An antibody Fv against a BspA family leucine-rich repeat protein

The binder covers a patch of neighbouring loops on a BspA family leucine-rich repeat surface protein from Campylobacterales. Methionine, valine, alanine and tyrosine side chains form a nonpolar stretch there, bordered by acidic and basic residues. The target sequence shown may be a single domain of the protein.

Target: MGCISSKEYGKNVFHCKVFNKSLETWNVSNVTNMRGMFEVCTIFNQPLNNWNVSSVTDMVVMFEGCTAFNQPLNKWDMSKVTNIGGMFEGCASFNQPLNGWNVSEVEMMVDVFKDCINFNQPLDNWNVSRVAYMDKMFKNCIGFDQSLDKWNVSSACGTTDMFGGCTALKTLPIWYKN

Starting Fv: VH: DVQLQESGPGLVKPSQSLSLTCSVTGYSEDDNAYWNWIRQFPGNKLEWMGYITNDDHTKYNPSLKNRVSITRDTSKNQFFLKLNSVTAEDTARYYCTRGSYAQFYWGQGTLVTVSA VL: DIVMTQSQKFMSTSVGDRVSITCKASQNIRYVYAWYQQKPGQSPKLLIYSKSLTNTGVPDRFTGSGSGTDFTLTINNMKSEDLADYFCQQGLIPPLTFGAGTKLELK

The predicted pose of the binder on its target:
Amino acid sequence: MGCISSKEYGKNVFHCKVFNKSLETWNVSNVTNMRGMFEVCTIFNQPLNNWNVSSVTDMVVMFEGCTAFNQPLNKWDMSKVTNIGGMFEGCASFNQPLNGWNVSEVEMMVDVFKDCINFNQPLDNWNVSRVAYMDKMFKNCIGFDQSLDKWNVSSACGTTDMFGGCTALKTLPIWYKN
Amino acid sequence: DVQLQESGPGLVKPSQSLSLTCSVTGYSEDDNAYWNWIRQFPGNKLEWMGYITNDDHTKYNPSLKNRVSITRDTSKNQFFLKLNSVTAEDTARYYCTRGSYAQFYWGQGTLVTVSA
Amino acid sequence: DIVMTQSQKFMSTSVGDRVSITCKASQNIRYVYAWYQQKPGQSPKLLIYSKSLTNTGVPDRFTGSGSGTDFTLTINNMKSEDLADYFCQQGLIPPLTFGAGTKLELK
Repeated sequence: MGCISSKEYGKNVFHCKVFNKSLETWNVSNVTNMRGMFEVCTIFNQPLNNWNVSSVTDMVVMFEGCTAFNQPLNKWDMSKVTNIGGMFEGCASFNQPLNGWNVSEVEMMVDVFKDCINFNQPLDNWNVSRVAYMDKMFKNCIGFDQSLDKWNVSSACGTTDMFGGCTALKTLPIWYKN
Repeated sequence: DVQLQESGPGLVKPSQSLSLTCSVTGYSEDDNAYWNWIRQFPGNKLEWMGYITNDDHTKYNPSLKNRVSITRDTSKNQFFLKLNSVTAEDTARYYCTRGSYAQFYWGQGTLVTVSA
Repeated sequence: DIVMTQSQKFMSTSVGDRVSITCKASQNIRYVYAWYQQKPGQSPKLLIYSKSLTNTGVPDRFTGSGSGTDFTLTINNMKSEDLADYFCQQGLIPPLTFGAGTKLELK
């Protein structure tokens, strides 16, 4: 089990349980694909908020399985990102504000916060009108109790099991059909 | 039920552009519909070409190297495929489809042959 | 691009058999996949989509299973009308990609 890094920062760049080195000074301004970059980096918890991610289009499973990760990302320019499927799946410690993210170009949000047991941040400002899939997006987010009633969710959007295990959520969003 | 019907020329000469129309009926107005073109080569291999949404957002398969464009005419419930600089390798049955990423509903398909 | 591999191009079967058609993705696609049936001279028809949901009007004998990289379409109690090509498709990450197909034929 070795740590792997790549100057291109493609999928699975730091795919190892022991990786926890500071990357704050890295220049990622030309990176377009951050898929799997920290996937299963279970102890990783280094600051990334100063990264220029404005060229990124794909953050699929970027922090999947990062059980220790809990750093602010609120400065990230998400305006070109189209896919965040599973981005924080299994980030059991994660609870940082994301309501300021521009997600208007995102088309895929399956599993984004699945198993994020500490996550409880408002997301009501997110423009999700272009999202095609939200299945399991908040599954097992046991502390999540924020209203999503403002979301404009397409009638064609997949929402299966979106709130399964959300035991703190008092009422389901008014647009939710499952 | 939504119905999709492809139309256009069945024969195109090499180096020309292929142009197809998909006519949509039974469509219920929905702000986030995806309209795709998918082609099937001789030998049955399927290739997703790209989509356009109801708000004119497009995404294309990079394998087509910017030869493809998809446009729509909302007043006629139609969307269109244009494929530039065709070769014999573009001979295929072309389908228009409705659906999100892993949920496609297909038209009848139209055969396009590219030959001199 | 994510490669979808259907390792068996042809499968021989008999009416009444339980048939399993497999598909392997080159990367984890979670549960965002579909299976299509295509009979000779017809367009593909959606059978199974995401999380093994069965499309409306598809007989109960068709089931999908799998998550991640390994997916199976199962036909219980195969009927002569099920003789067709079957294609898997991933929908998680563009470009959206299809398997090469498995043709189901009689022994």

All structures here are computed, and every statement about binding is a prediction drawn from a modelled interface, with no measurement behind it. Binder residues carry the prefix VH or VL and are numbered sequentially along each chain, without an antibody numbering scheme. Residues with no prefix belong to the target. Each round applies its replacements to the running best, initially the starting Fv, and is compared with it.

Round 1. VH Y101→H underperforms in silico by a wide margin. The tyrosine, in CDR-H3, hydrogen-bonds to E107 and lies against E107, M108, A132 and Y133. Histidine keeps an aromatic ring that can donate a hydrogen bond, but it is smaller and more polar. The variant cannot be placed reliably on the target, so its contacts are unknown. Reduced nonpolar coverage around M108 is one possible cause, and the starting Fv stays the running best.

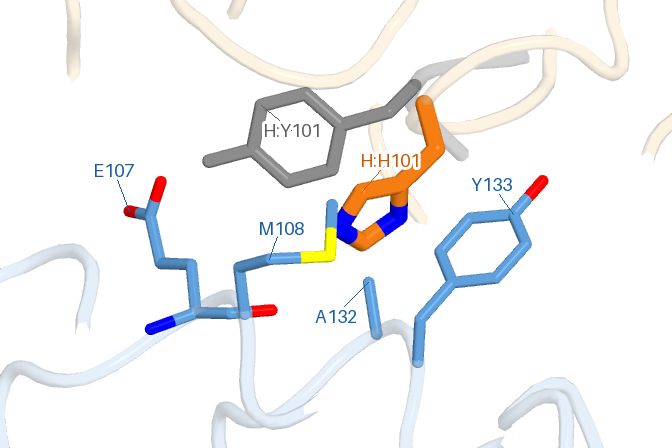
VH Y101→H laid onto the starting pose beside E107, M108, A132 and Y133, with the old side chain in gray, the new one in orange and target residues in blue. Each close-up shows one of several predicted models, with close polar atoms joined by dashes; the discussion ignores those that don't recur across predictions.

Round 2. VH Y101→R brings a large predicted loss. Arginine could in principle pair with E107, but it puts a flexible, charged chain where a ring rests on M108, A132 and Y133. That largely nonpolar setting probably suits it poorly, though no dependable binding geometry emerges to confirm this.

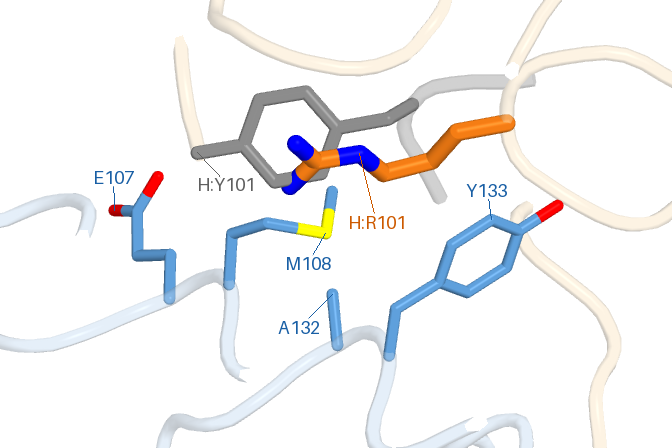
VH Y101→R with E107, M108, A132 and Y133.

Round 3. With VH Y34→R / VH Y101→H, the modelled interaction gets much weaker. VH Y34, in CDR-H1, hydrogen-bonds to the backbone of R130 and touches A132, so the pair removes both tyrosines that meet A132. The arrangement of the complex becomes uncertain. Since the histidine alone already gives a large predicted loss, the arginine's share cannot be read from this round.

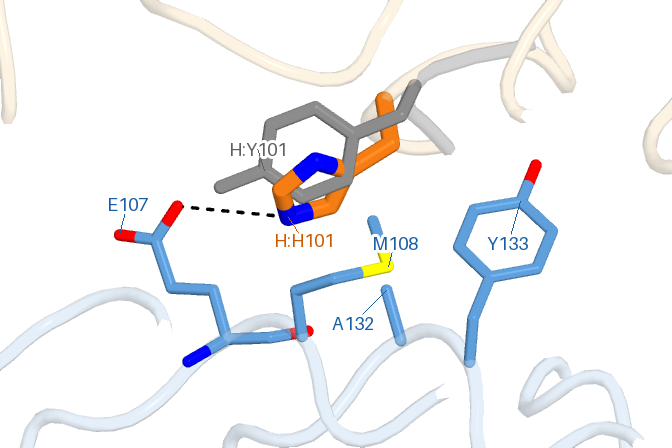
The VH Y101→H replacement in this pair, with E107, M108, A132 and Y133.

Round 4. VH K59→R is predicted to be strongly deleterious. This CDR-H2 lysine forms a hydrogen bond with T82 and a salt bridge with E107. Arginine preserves the charge, but its broad guanidinium group needs more room and different bonding angles, and R130 is nearby. Poor fit is only a guess, because the model does not settle on a trustworthy complex.

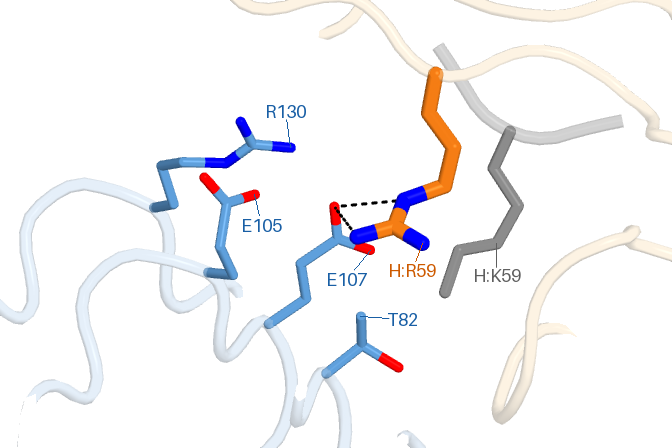
VH K59→R with T82, E105, E107 and R130.

Round 5. VH Y34→R, now on its own, is expected to hurt badly. The ring that touches A132 and bonds to the R130 backbone gives way to a positive side chain near the target's own arginine. The resulting model is too uncertain to show whether shape or charge matters more. The replacement is unfavorable in the starting Fv even with VH Y101 intact.

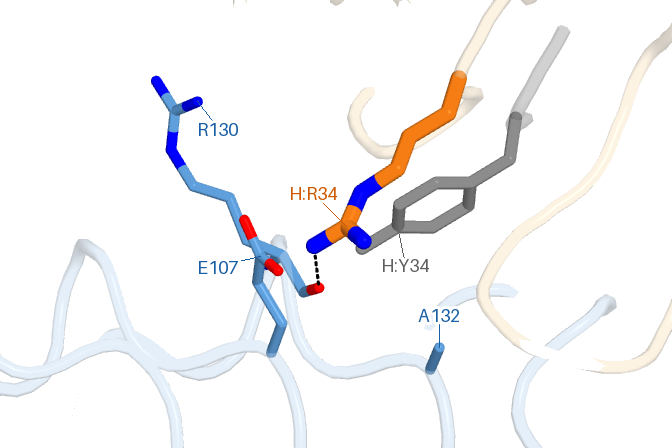
VH Y34→R with E107, R130 and A132.

Round 6. For VH Q103→L, the predicted loss is large. The CDR-H3 glutamine only grazes Y133, and the leucine variant has no well-defined position on the target. So light a contact does not explain the result. The glutamine may help shape its own loop, which would make it important despite its small part in the interface.

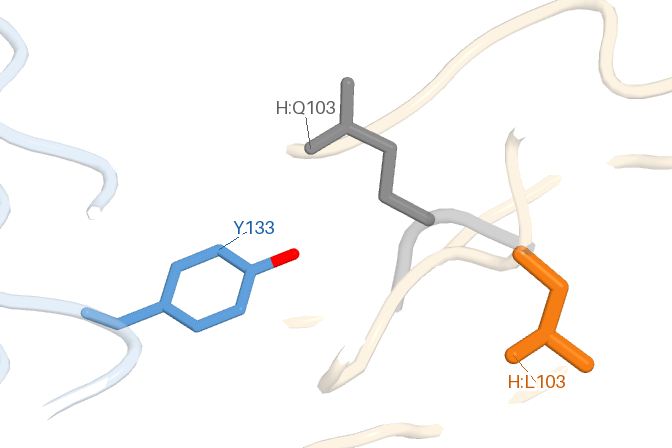
VH Q103→L laid onto the starting pose, next to Y133.

Round 7. VH K59→R / VH Y101→H falls far short of the running best in silico. Both original side chains bond to E107, and both replacements could do so in principle, yet no credible docking results. Each gives a large predicted loss alone, and neither compensates for the other.

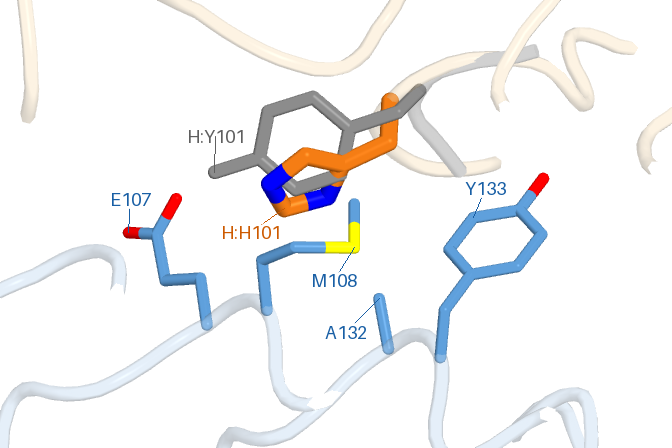
The VH Y101→H replacement in this variant, with E107, M108, A132 and Y133.

Round 8. VH N32→E / VL G91→V is expected to hurt. VH N32, in CDR-H1, hydrogen-bonds to the S129 backbone and rests against S154, while VL G91, in CDR-L3, just brushes M108. Glutamate lacks asparagine's donor group, and valine adds bulk and restricts a backbone that glycine leaves flexible. Either could be responsible, and the new contacts cannot be read with confidence. The starting Fv remains the running best.

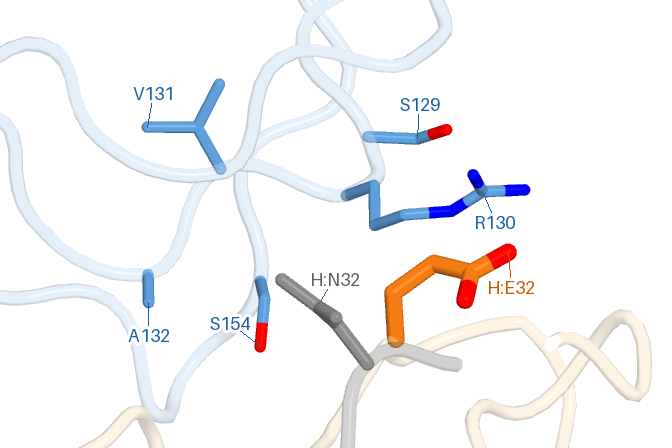
VH N32→E with S129, R130, V131, A132 and S154.

Round 9. VH Y101→H / VL L92→F outperforms the running best in silico. The histidine reproduces the tyrosine's hydrogen bond to E107 and its packing against E107, M108, A132 and Y133. In CDR-L3, the phenylalanine keeps the leucine's backbone hydrogen bond to N83 and its contact with M108, and also reaches V60, G85 and V110. Elsewhere, VL V32 comes to lie against M108 and Y133, and VH Y34 against E107, while VH H57 loses its bond to E107 and VL K51 its contact with K136. The only difference from round 1 is the phenylalanine, whose wider nonpolar coverage plausibly anchors the complex enough to accommodate the histidine. Phenylalanine is not tested alone, so whether the histidine adds anything is unknown. Both replacements enter the running best.

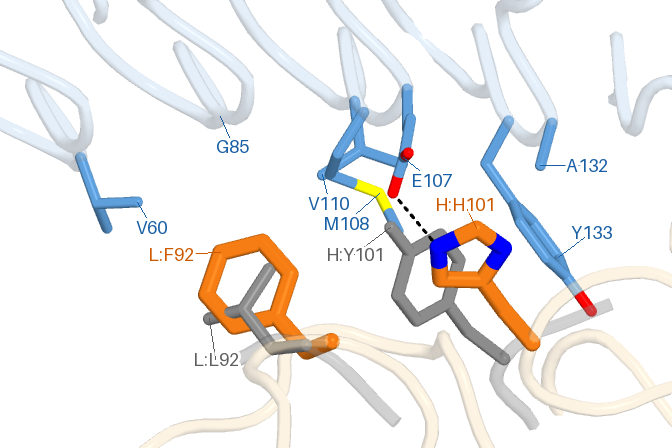
VH Y101→H / VL L92→F with V60, G85, E107, M108, V110, A132 and Y133.

Round 10. VL I93→Q is predicted to be deleterious. The CDR-L3 isoleucine lies against R35, and glutamine exchanges that packing for a hydrogen bond to the same residue. VL F92 also loses contact with G85, and VH Y34 with E107. A polar bond that competes with water may be a poor trade for a branched side chain that helps seat the loop. The isoleucine stays.

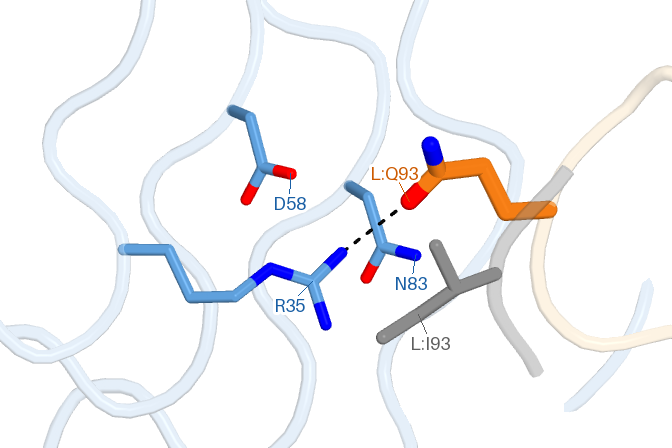
VL I93→Q with R35, D58 and N83.

Round 11. VL Y31→E gives a predicted gain. The CDR-L1 tyrosine packs against V110, D135 and K136 and hydrogen-bonds to D111 and the D135 backbone. Glutamate gives these up for a salt bridge with K136, and it sits close to the like charges of D111 and D135. The ion pair appears to outweigh the costs, perhaps helped by the neighbouring VL R30, although the contacts alone would not make that balance obvious. VL E31 is carried forward into the running best.

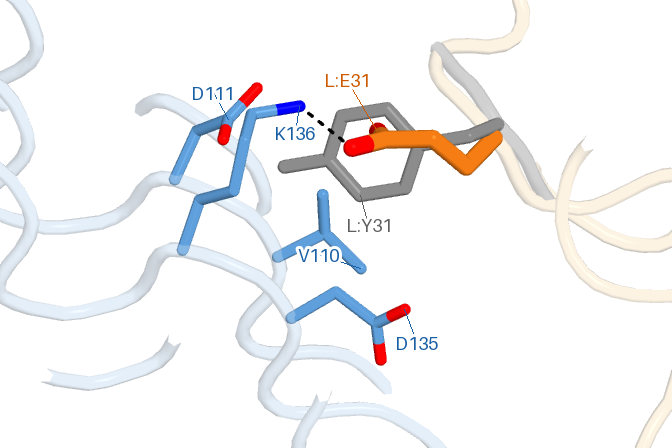
VL Y31→E with V110, D111, D135 and K136.

Round 12. VL P94→L is predicted to be neutral. The CDR-L3 proline has no consistent contact with the target, and leucine only skims E107. VL Q27 gains a hydrogen bond to R35, while VH K59 loses its bonds to T82 and E107. These changes may offset each other. They also suggest that the lysine's bonds are dispensable in this design, so losing them need not be the whole explanation for round 4. The running best keeps its proline.

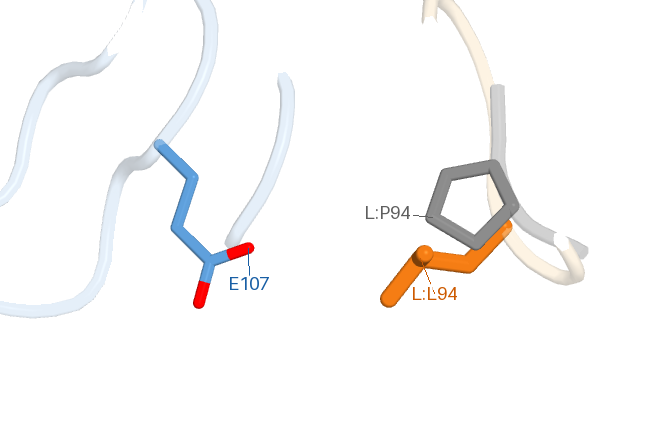
VL P94→L beside E107.

Round 13. With VH Y34→R / VL N55→F, the modelled interaction gets weaker. The arginine retains the tyrosine's packing against E107 and its bond to the R130 backbone, and adds a salt bridge to E107. Nearby, VH D31 loses a hydrogen bond to S155. VL position 55, in CDR-L2, makes no lasting target contact as either residue. Round 5 casts suspicion on the arginine, which may unsettle CDR-H1, but this pair does not separate the effects. Neither replacement is kept, despite the added salt bridge.

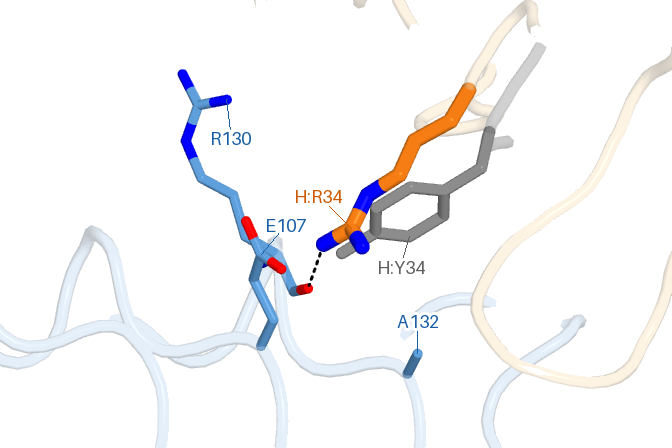
VH Y34→R in this pair, with E107, R130 and A132.

Round 14. VH S100→R / VL F92→R underperforms heavily in silico. The CDR-H3 serine bonds to Y133 through its backbone, and the phenylalanine covers V60, G85 and M108 while its backbone bonds to N83. No convincing complex is found with the arginines. One may crowd CDR-H3 and the other may put a charge on a nonpolar surface, but neither is tested alone. The running best is unchanged.

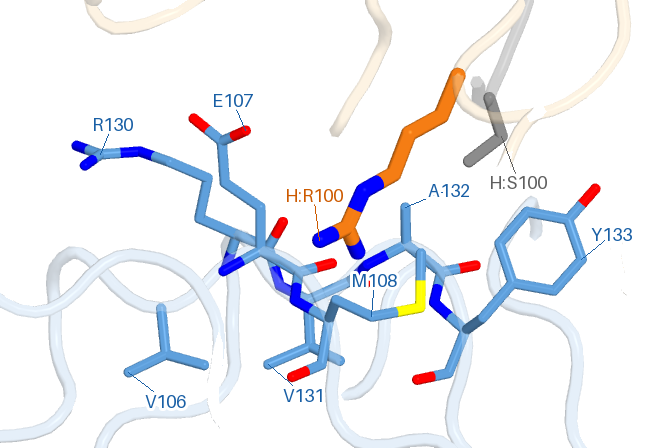
VH S100→R laid onto the running best's pose, with V106, E107, M108, R130, V131, A132 and Y133.

The best design overall is that of round 11, carrying VH Y101→H / VL Y31→E / VL L92→F. It is predicted to bind far better than the starting Fv, and its modelled interface is of moderate confidence.

Final Fv: VH: DVQLQESGPGLVKPSQSLSLTCSVTGYSEDDNAYWNWIRQFPGNKLEWMGYITNDDHTKYNPSLKNRVSITRDTSKNQFFLKLNSVTAEDTARYYCTRGSHAQFYWGQGTLVTVSA VL: DIVMTQSQKFMSTSVGDRVSITCKASQNIREVYAWYQQKPGQSPKLLIYSKSLTNTGVPDRFTGSGSGTDFTLTINNMKSEDLADYFCQQGFIPPLTFGAGTKLELK

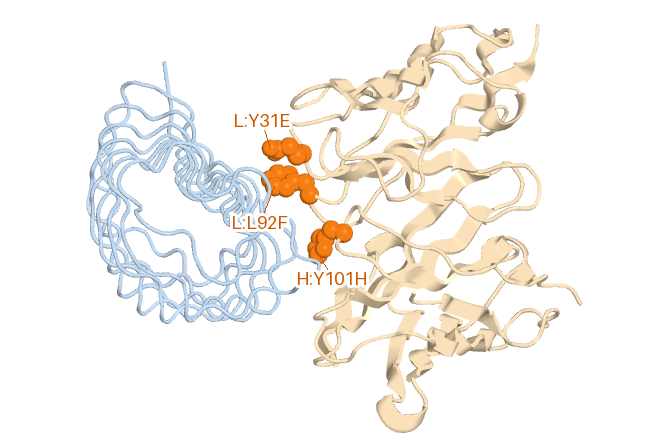
The final complex, with the target in pale blue, the binder in pale orange and the side chains that differ from the start as orange spheres.

The predictions favor a binder that covers the nonpolar surface around M108. That means phenylalanine at VL 92 over V60, G85 and M108, valine at VL 32 against M108 and Y133, and a ring at VH 101 that can also hydrogen-bond to E107. Histidine serves there only alongside VL F92 among the variants tried. At R35, isoleucine at VL 93 is preferred to glutamine.

Around this centre, the models favor matched charges and polar groups: VL E31 with K136, VL R30 with E89 and D111, VH D55 with R130, and VH K59 and VH Y51 with E107. Of these, VL R30, VH D55 and VH Y51 are never varied, so their support comes from contacts alone. VH Y34 and VH N32 tie CDR-H1 to the target backbone at R130 and S129.

The predictions argue against arginine at VH 34, 59 or 101, even with the acidic E107 close by, and against leucine at VH 103. VH N32→E / VL G91→V and VH S100→R / VL F92→R are disfavored as pairs, with their individual effects unresolved.